The target was the RNA-binding protein YhbY from Coxiellaceae, or possibly one domain of it: MMLTRSFQKTLIAKAHSLKPVVQLGQNGLTPAVHDEIDVQLLKHELIKIKLNVQDKEAFEELVRLIPEKHQAFCIQSIGRTIVLYKENPNLRK

The starting binder was an antibody Fv, numbered sequentially along each chain: VH: QVHLEESGGGLVKPGGSLRLSCVASGFKFYAYAMSWIRQAPGKGLEWLSYISLESSKISNADSMKGRFTISRDNARSSLYLQVHSLRVEDTAVYYCAREINNRYSNPMIFAHWGQGTLVTVSS VL: QSALTQPPSASGTPGQRVTISCSGSSSTIEDGDAHWYQQLPGTAPKLLIYSDSKRPSGVPDRFSGSRSGTSASLAISGLRSEDEADYYCAAVDVSLKQGVFGTGTKVTVL

Predicted structure:
Amino acid sequence: MMLTRSFQKTLIAKAHSLKPVVQLGQNGLTPAVHDEIDVQLLKHELIKIKLNVQDKEAFEELVRLIPEKHQAFCIQSIGRTIVLYKENPNLRK
Amino acid sequence: QVHLEESGGGLVKPGGSLRLSCVASGFKFYAYAMSWIRQAPGKGLEWLSYISLESSKISNADSMKGRFTISRDNARSSLYLQVHSLRVEDTAVYYCAREINNRYSNPMIFAHWGQGTLVTVSS
Amino acid sequence: QSALTQPPSASGTPGQRVTISCSGSSSTIEDGDAHWYQQLPGTAPKLLIYSDSKRPSGVPDRFSGSRSGTSASLAISGLRSEDEADYYCAAVDVSLKQGVFGTGTKVTVL
């Protein structure tokens, strides 16, 4: 639902150096793309993904749907890329 | 044009139940999180409940205490609030409101509201 | 626990500046964003300010918002008779993951 302001600022700062690890192509949010997003969030918690969608309304719809599907947060959007965060406590053991 | 219309209010005795509905039109209902807010006569606004696009995230105020259940039917562009075990202090106008479509998951931004449905709980 | 405290009333004459405080906590205003709603008599609330200081389309720039520490503030400059309304701040309590509205302020134009 929401992150603290200070933590969100920390994530935005960390995201500056990230490169996209997942790209959505012409087929959109296929099951394979969803699985890859899940894998990347589990591995890294904070990821950047590229949405290769020309239509602005379609882009905005994806920005809404992807965080919902993955129970993740969109913390930033730059051009056609978005930054997602999902906590994985297992990475801190 | 974005429109939200609440219904299902009315007069009910303490201990009773009601199902409130909010029918949406003029936008892609399935793409927006929704909330219920109430306002007792002469009192302030009270947030009650939030539901995400596909109901995967639900949040409730403590005042709900398991008596109120939010749900949605995206195929019918409808939001619901099932209210049970009603008390006199539940007397209020009940509003549905659409979350702003923002990229940063910032709830409590309601640019569109219905006009409300009055629930009166009285003996 | 989660409370956003506002003064119950504020007043001014036409043309004056009125400010309304919203006192929250670390888990509401400090760690989250503040939003503001105007409610004219007999109407549903209207979004006035979101994300601390942003105005939706159609809200005049004489309405402004700010935040500092655990408090947020709404300012109405150039007060007009149509500004007579109730004003509510709103936020999420990020620790409880619950929405919260402020206690409300009735603005009277004298």

The site had two main parts. The light chain met the target's amino-terminal loop and the helical Arg5 just beyond it. The heavy chain lay against the helix bearing Arg64 and Glu68 and reached the neighbouring strand. All structures and binding effects described here came from a prediction model, so they are plausible estimates rather than measurements.

## Trial 1: CDR-H3 and CDR-L3

Heavy-chain Asn101 to Arg was paired with light-chain Val92 to Ile. The asparagine had hydrogen-bonded to target Arg64, and the valine had rested on target Met2. Predicted affinity was essentially unchanged. Arg101 lost the hydrogen bond and put positive charge beside Arg64, while Ile92 reached both Met1 and Met2. Losses and gains may have cancelled.

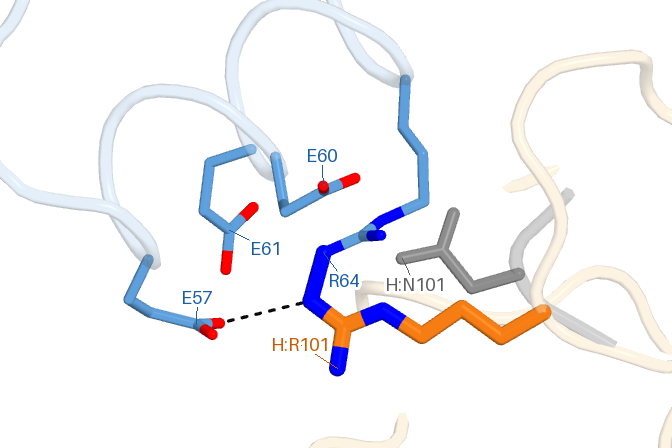
Heavy-chain Asn101 to Arg, with the old side chain gray, the new one orange, and target Glu57, Glu60, Glu61 and Arg64 blue. These views use one predicted model apiece and draw its polar contacts as dashes; the discussion ignores those that don't recur across predictions.

## Trial 2: CDR-H2

The swap of heavy-chain Ser52 to Leu replaced a hydrogen-bond partner of target Glu68. The variant was predicted to bind worse, and the model could not place it reliably. Leucine cannot hydrogen-bond through its side chain, and its greasy bulk probably suited the carboxylate poorly.

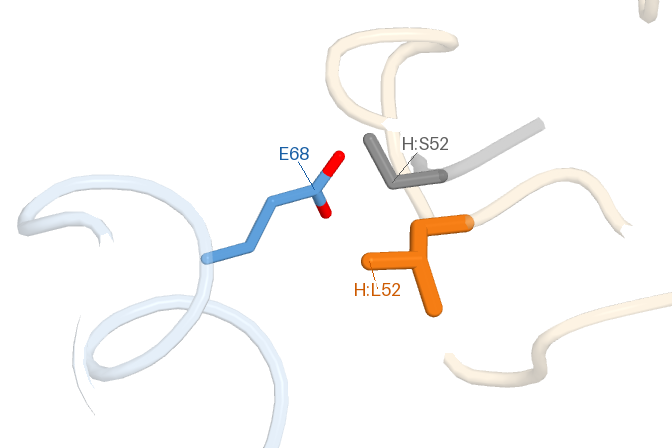
Heavy-chain Ser52 to Leu, with target Glu68.

## Trial 3: CDR-H2

Heavy-chain Leu53 to Asn altered a residue that lay against target Arg64 and Glu68. The swap was predicted to be harmless. Asn53 left Arg64 but hydrogen-bonded to Glu68, suggesting that polar contact could stand in for the leucine's packing.

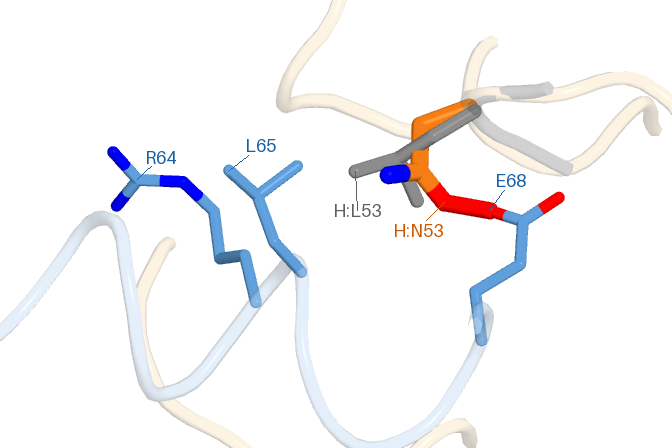
Heavy-chain Leu53 to Asn, with target Arg64, Leu65 and Glu68.

## Trial 4: CDR-H2 and CDR-H3

Heavy-chain Ser52 to Asn was combined with heavy-chain Ser105 to Leu. Ser52 had bonded to target Glu68, while Ser105 only grazed target Met1, Met2 and Phe73. The pair came out level in the prediction. Asn52, still compact and polar, kept its hydrogen bond, and Leu105 settled against target Leu3, Gln8, Phe73 and Ile75. Heavy-chain Glu54 and Ser56 lost their backbone bonds to Glu68, perhaps offsetting any gain.

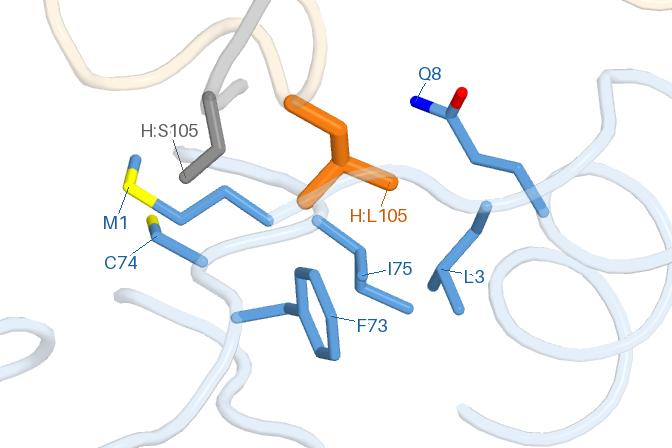
Heavy-chain Ser105 to Leu, with target Met1, Leu3, Gln8, Phe73, Cys74 and Ile75.

## Trial 5: CDR-L3

Light-chain Lys97 to Glu reversed the charge of a residue that scarcely reached target Met1. Predicted affinity increased greatly, and this variant became the parent sequence. Glu97 packed against Met1 and Met2 and hydrogen-bonded to the backbone of both. A carboxylate can accept bonds from backbone amides, as lysine cannot, and probably also suited the positive charge of a free amino terminus.

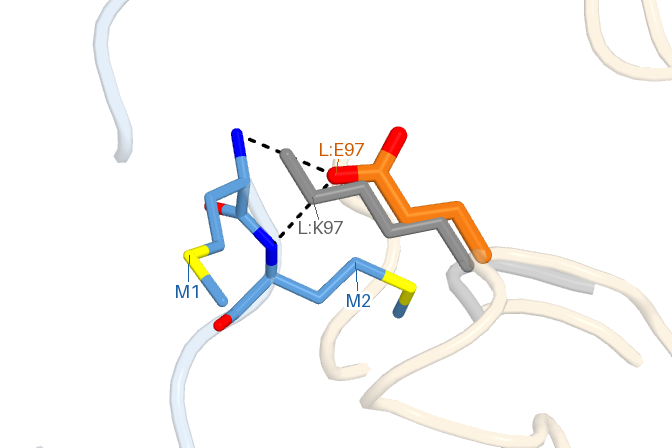
Light-chain Lys97 to Glu, with target Met1 and Met2.

## Trial 6: CDR-H3

Heavy-chain Ser105 to Leu was now tried alone, at a position with no consistent target contact. Predicted binding held steady. The leucine again met target Leu3, Gln8, Phe73 and Ile75, and the contacts did not reveal why this largely hydrophobic packing brought no benefit.

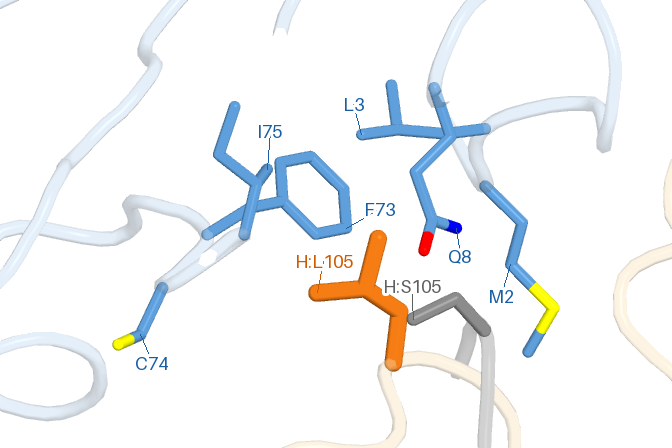
Heavy-chain Ser105 to Leu, with target Met2, Leu3, Gln8, Phe73, Cys74 and Ile75.

## Trial 7: CDR-L3

Light-chain Val94 to Ile enlarged a side chain resting on target Met2. The prediction placed it alongside the parent sequence. Ile94 also reached target Thr4, while light-chain Ile29 lost a backbone bond to target Arg5. The extra carbon apparently fitted without adding much.

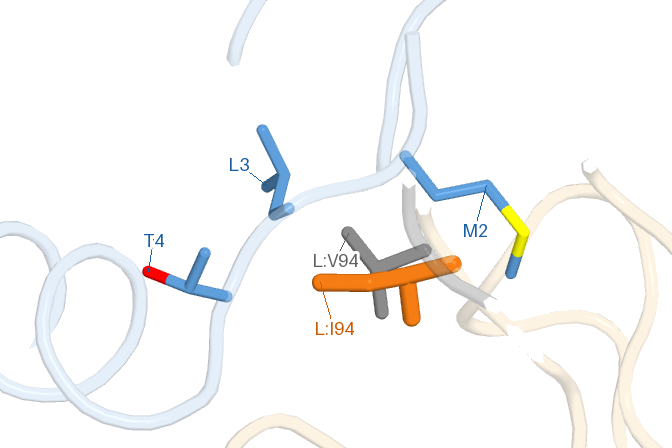
Light-chain Val94 to Ile, with target Met2, Leu3 and Thr4.

## Trial 8: CDR-H1

Heavy-chain Tyr32 to Leu removed a ring that lay against target Arg64. Predicted affinity hardly moved. Leu32 only brushed the arginine, but heavy-chain Lys28 gained a salt bridge to target Glu57. The ring's contact seemed dispensable, or was compensated elsewhere.

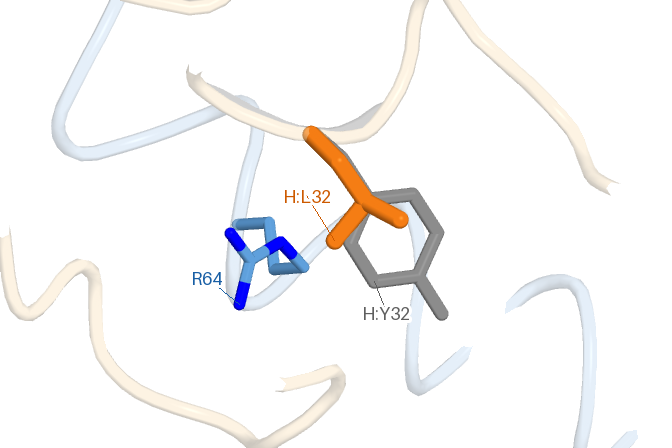
Heavy-chain Tyr32 to Leu, with target Arg64.

## Trial 9: CDR-H2

Heavy-chain Leu53 to Pro accompanied heavy-chain Ser56 to Arg. The leucine had touched target Arg64, Leu65 and Glu68, and the serine had bonded to Glu68 through both backbone and side chain. This variant came out far behind in the prediction. Pro53 lost Arg64, while Arg56 lost the side-chain bond and approached the like-charged target Lys69. Repulsion, a constrained loop or both could have been responsible.

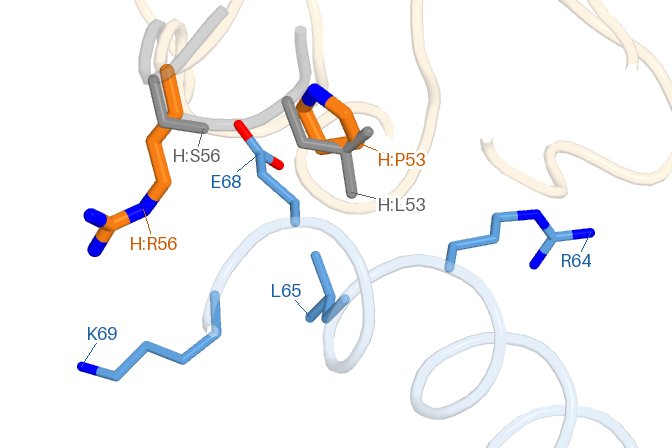
Heavy-chain Leu53 to Pro and Ser56 to Arg, with target Arg64, Leu65, Glu68 and Lys69.

## Trial 10: CDR-H2 and CDR-L3

Heavy-chain Ser52 to Arg and light-chain Val94 to Phe enlarged residues contacting target Glu68 and Met2, respectively. Predicted binding was much weaker. Arg52 formed a salt bridge with Glu68, and Phe94 covered target Met2, Leu3 and Thr4, but heavy-chain Glu54 and Ser56 lost their backbone bonds to Glu68. Either bulky newcomer might have disturbed the fit.

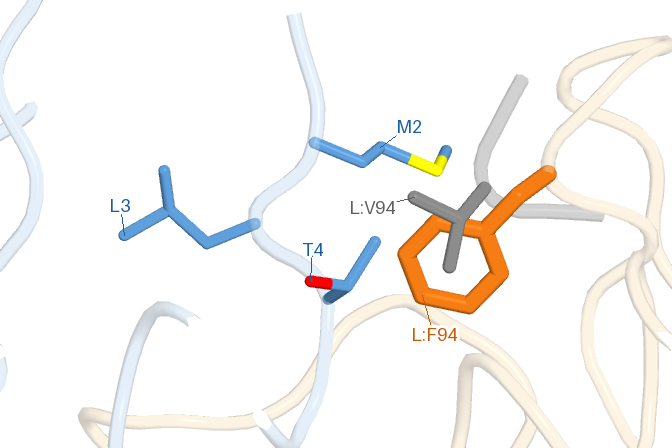
Light-chain Val94 to Phe, with target Met2, Leu3 and Thr4.

## Trial 11: CDR-H2 and CDR-L3

Heavy-chain Ser56 to Asp was made with light-chain Val94 to Ile, changing a hydrogen-bond partner of target Glu68 and a neighbour of target Met2. Predicted affinity decreased. Ile94 behaved as before, whereas Asp56 lost both bonds to Glu68 and set negative charge beside it. Since Ile94 alone had been neutral, the aspartate was the likely cause.

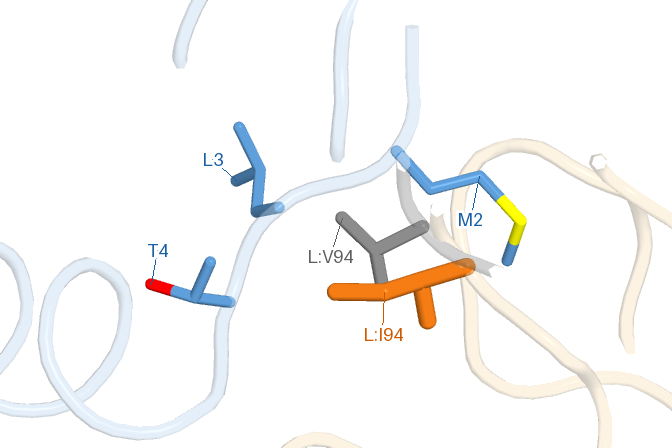
Light-chain Val94 to Ile, with target Met2, Leu3 and Thr4.

## Trial 12: CDR-H2 and CDR-H3

Heavy-chain Ser52 to Arg was joined by heavy-chain Tyr104 to Ile. In the parent sequence, the serine bonded to target Glu68 and the tyrosine touched target Met2. The combination was predicted to be harmful. Ile104 lay against target Pro67 instead, and Arg52 again paired with Glu68 while heavy-chain Glu54 lost hold of it. This recurrence cast suspicion on arginine, although neither swap was isolated.

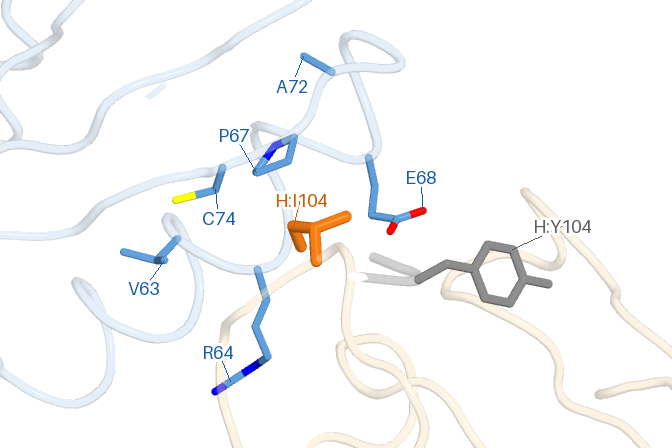
Heavy-chain Tyr104 to Ile, with the old binder laid onto the new pose, beside target Val63, Arg64, Pro67, Glu68, Ala72 and Cys74.

## Trial 13: CDR-H3 and CDR-L3

Heavy-chain Asn102 to Ser was coupled with light-chain Val94 to Gly. The asparagine had bonded to the backbone of target Arg64, and the valine had packed against target Met2. The variant was predicted to bind far worse, and no dependable complex emerged. Shortening both side chains plausibly weakened both parts of the interface, but their shares could not be separated.

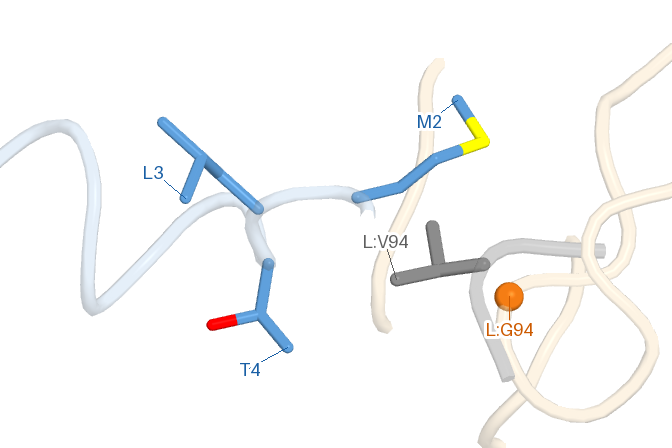
Light-chain Val94 to Gly, with the variant laid onto the earlier pose, beside target Met2, Leu3 and Thr4.

## Trial 14: CDR-H2

Heavy-chain Ser52 to Tyr moved the hydroxyl that bonded to target Glu68 onto a large ring. Predicted binding was weaker. Tyr52 found no lasting contact, and heavy-chain Ser56 lost its backbone bond to Glu68. Together with the earlier variants, this suggested that the position needed both polarity and small size.

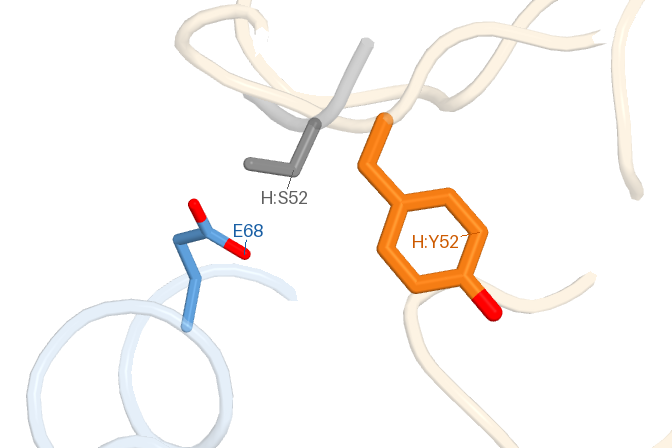
Heavy-chain Ser52 to Tyr, with target Glu68.

## Trial 15: CDR-H2

Heavy-chain Leu53 to Arg introduced charge where the leucine met target Arg64, Leu65 and Glu68. Predicted affinity decreased sharply, and the binder's placement became uncertain. A long, positive side chain may have crowded the helix and repelled Arg64.

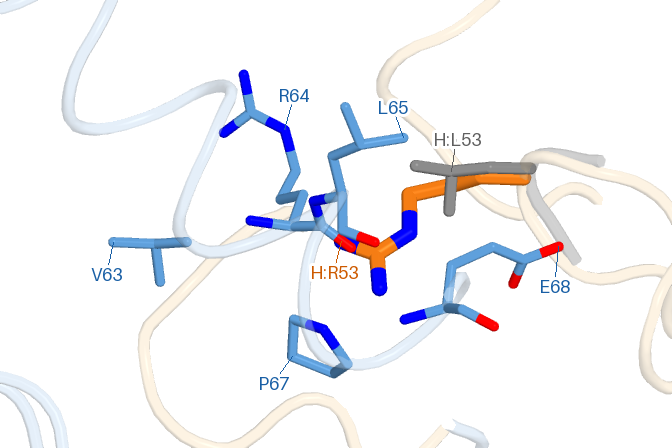
Heavy-chain Leu53 to Arg, with the variant laid onto the earlier pose, beside target Val63, Arg64, Leu65, Pro67 and Glu68.

## Trial 16: CDR-H2 and CDR-H3

Heavy-chain Leu53 to Gly was paired with heavy-chain Ser105 to Ala. The leucine had contacted target Arg64, Leu65 and Glu68, while the serine had no regular partner. The variant came out ahead in the prediction, and both swaps were kept. Gly53 only skimmed Glu68, and Ala105 remained unengaged. However, heavy-chain Tyr30, Ser56 and Asn102 gained packing against Leu65, Glu68 and Arg64, respectively. The loops may have settled closer to the helix, though neither swap could be credited alone.

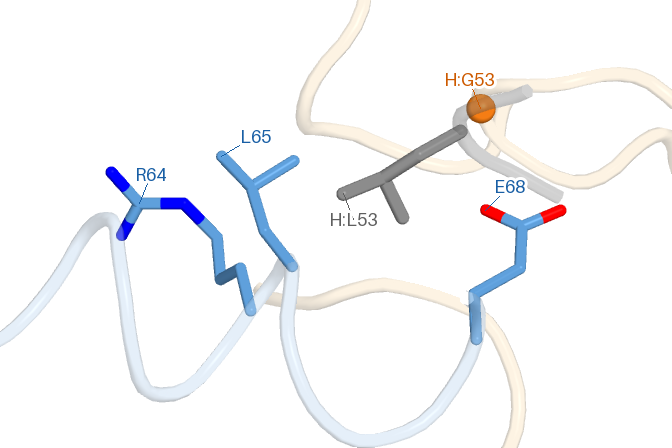
Heavy-chain Leu53 to Gly, with target Arg64, Leu65 and Glu68.

## What the predictions favored

The best design carried light-chain Glu97 with heavy-chain Gly53 and Ala105, and was predicted to bind far better than the starting antibody: VH: QVHLEESGGGLVKPGGSLRLSCVASGFKFYAYAMSWIRQAPGKGLEWLSYISGESSKISNADSMKGRFTISRDNARSSLYLQVHSLRVEDTAVYYCAREINNRYANPMIFAHWGQGTLVTVSS VL: QSALTQPPSASGTPGQRVTISCSGSSSTIEDGDAHWYQQLPGTAPKLLIYSDSKRPSGVPDRFSGSRSGTSASLAISGLRSEDEADYYCAAVDVSLEQGVFGTGTKVTVL

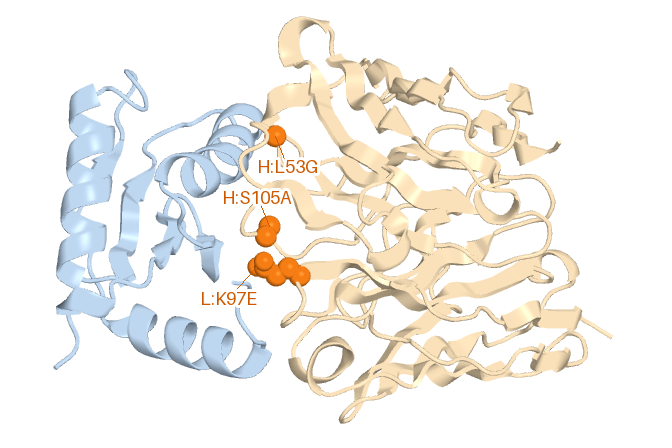
The final complex, with the target pale blue, the binder pale orange, and side chains that differ from the start as orange spheres.

At the target's amino terminus, the predictions favored glutamate at light-chain 97, bonded to the backbone of Met1 and Met2, with medium-sized hydrophobic residues at light-chain 92 and 94. Target Arg5 was held by light-chain Asp33 and Asp52 and the CDR-L1 backbone, contacts whose importance went untested.

On the helix, target Glu68 was best served by small, uncharged hydrogen-bond donors: serine or asparagine at heavy-chain 52 and serine at 56. Heavy-chain Asn102 bridged Arg64 and Glu68 in the final model, with Tyr104 covering Pro67 and nearby residues, although neither was varied alone. Heavy-chain 53 did not need its leucine, and glycine there belonged to the best combination.

The predictions argued against bulky residues at heavy-chain 52, arginine at 53 and charge at 56. Added hydrophobic contact at 105 brought no gain, and variants with a new salt bridge to Glu68 fell behind as the surrounding hydrogen bonds were lost.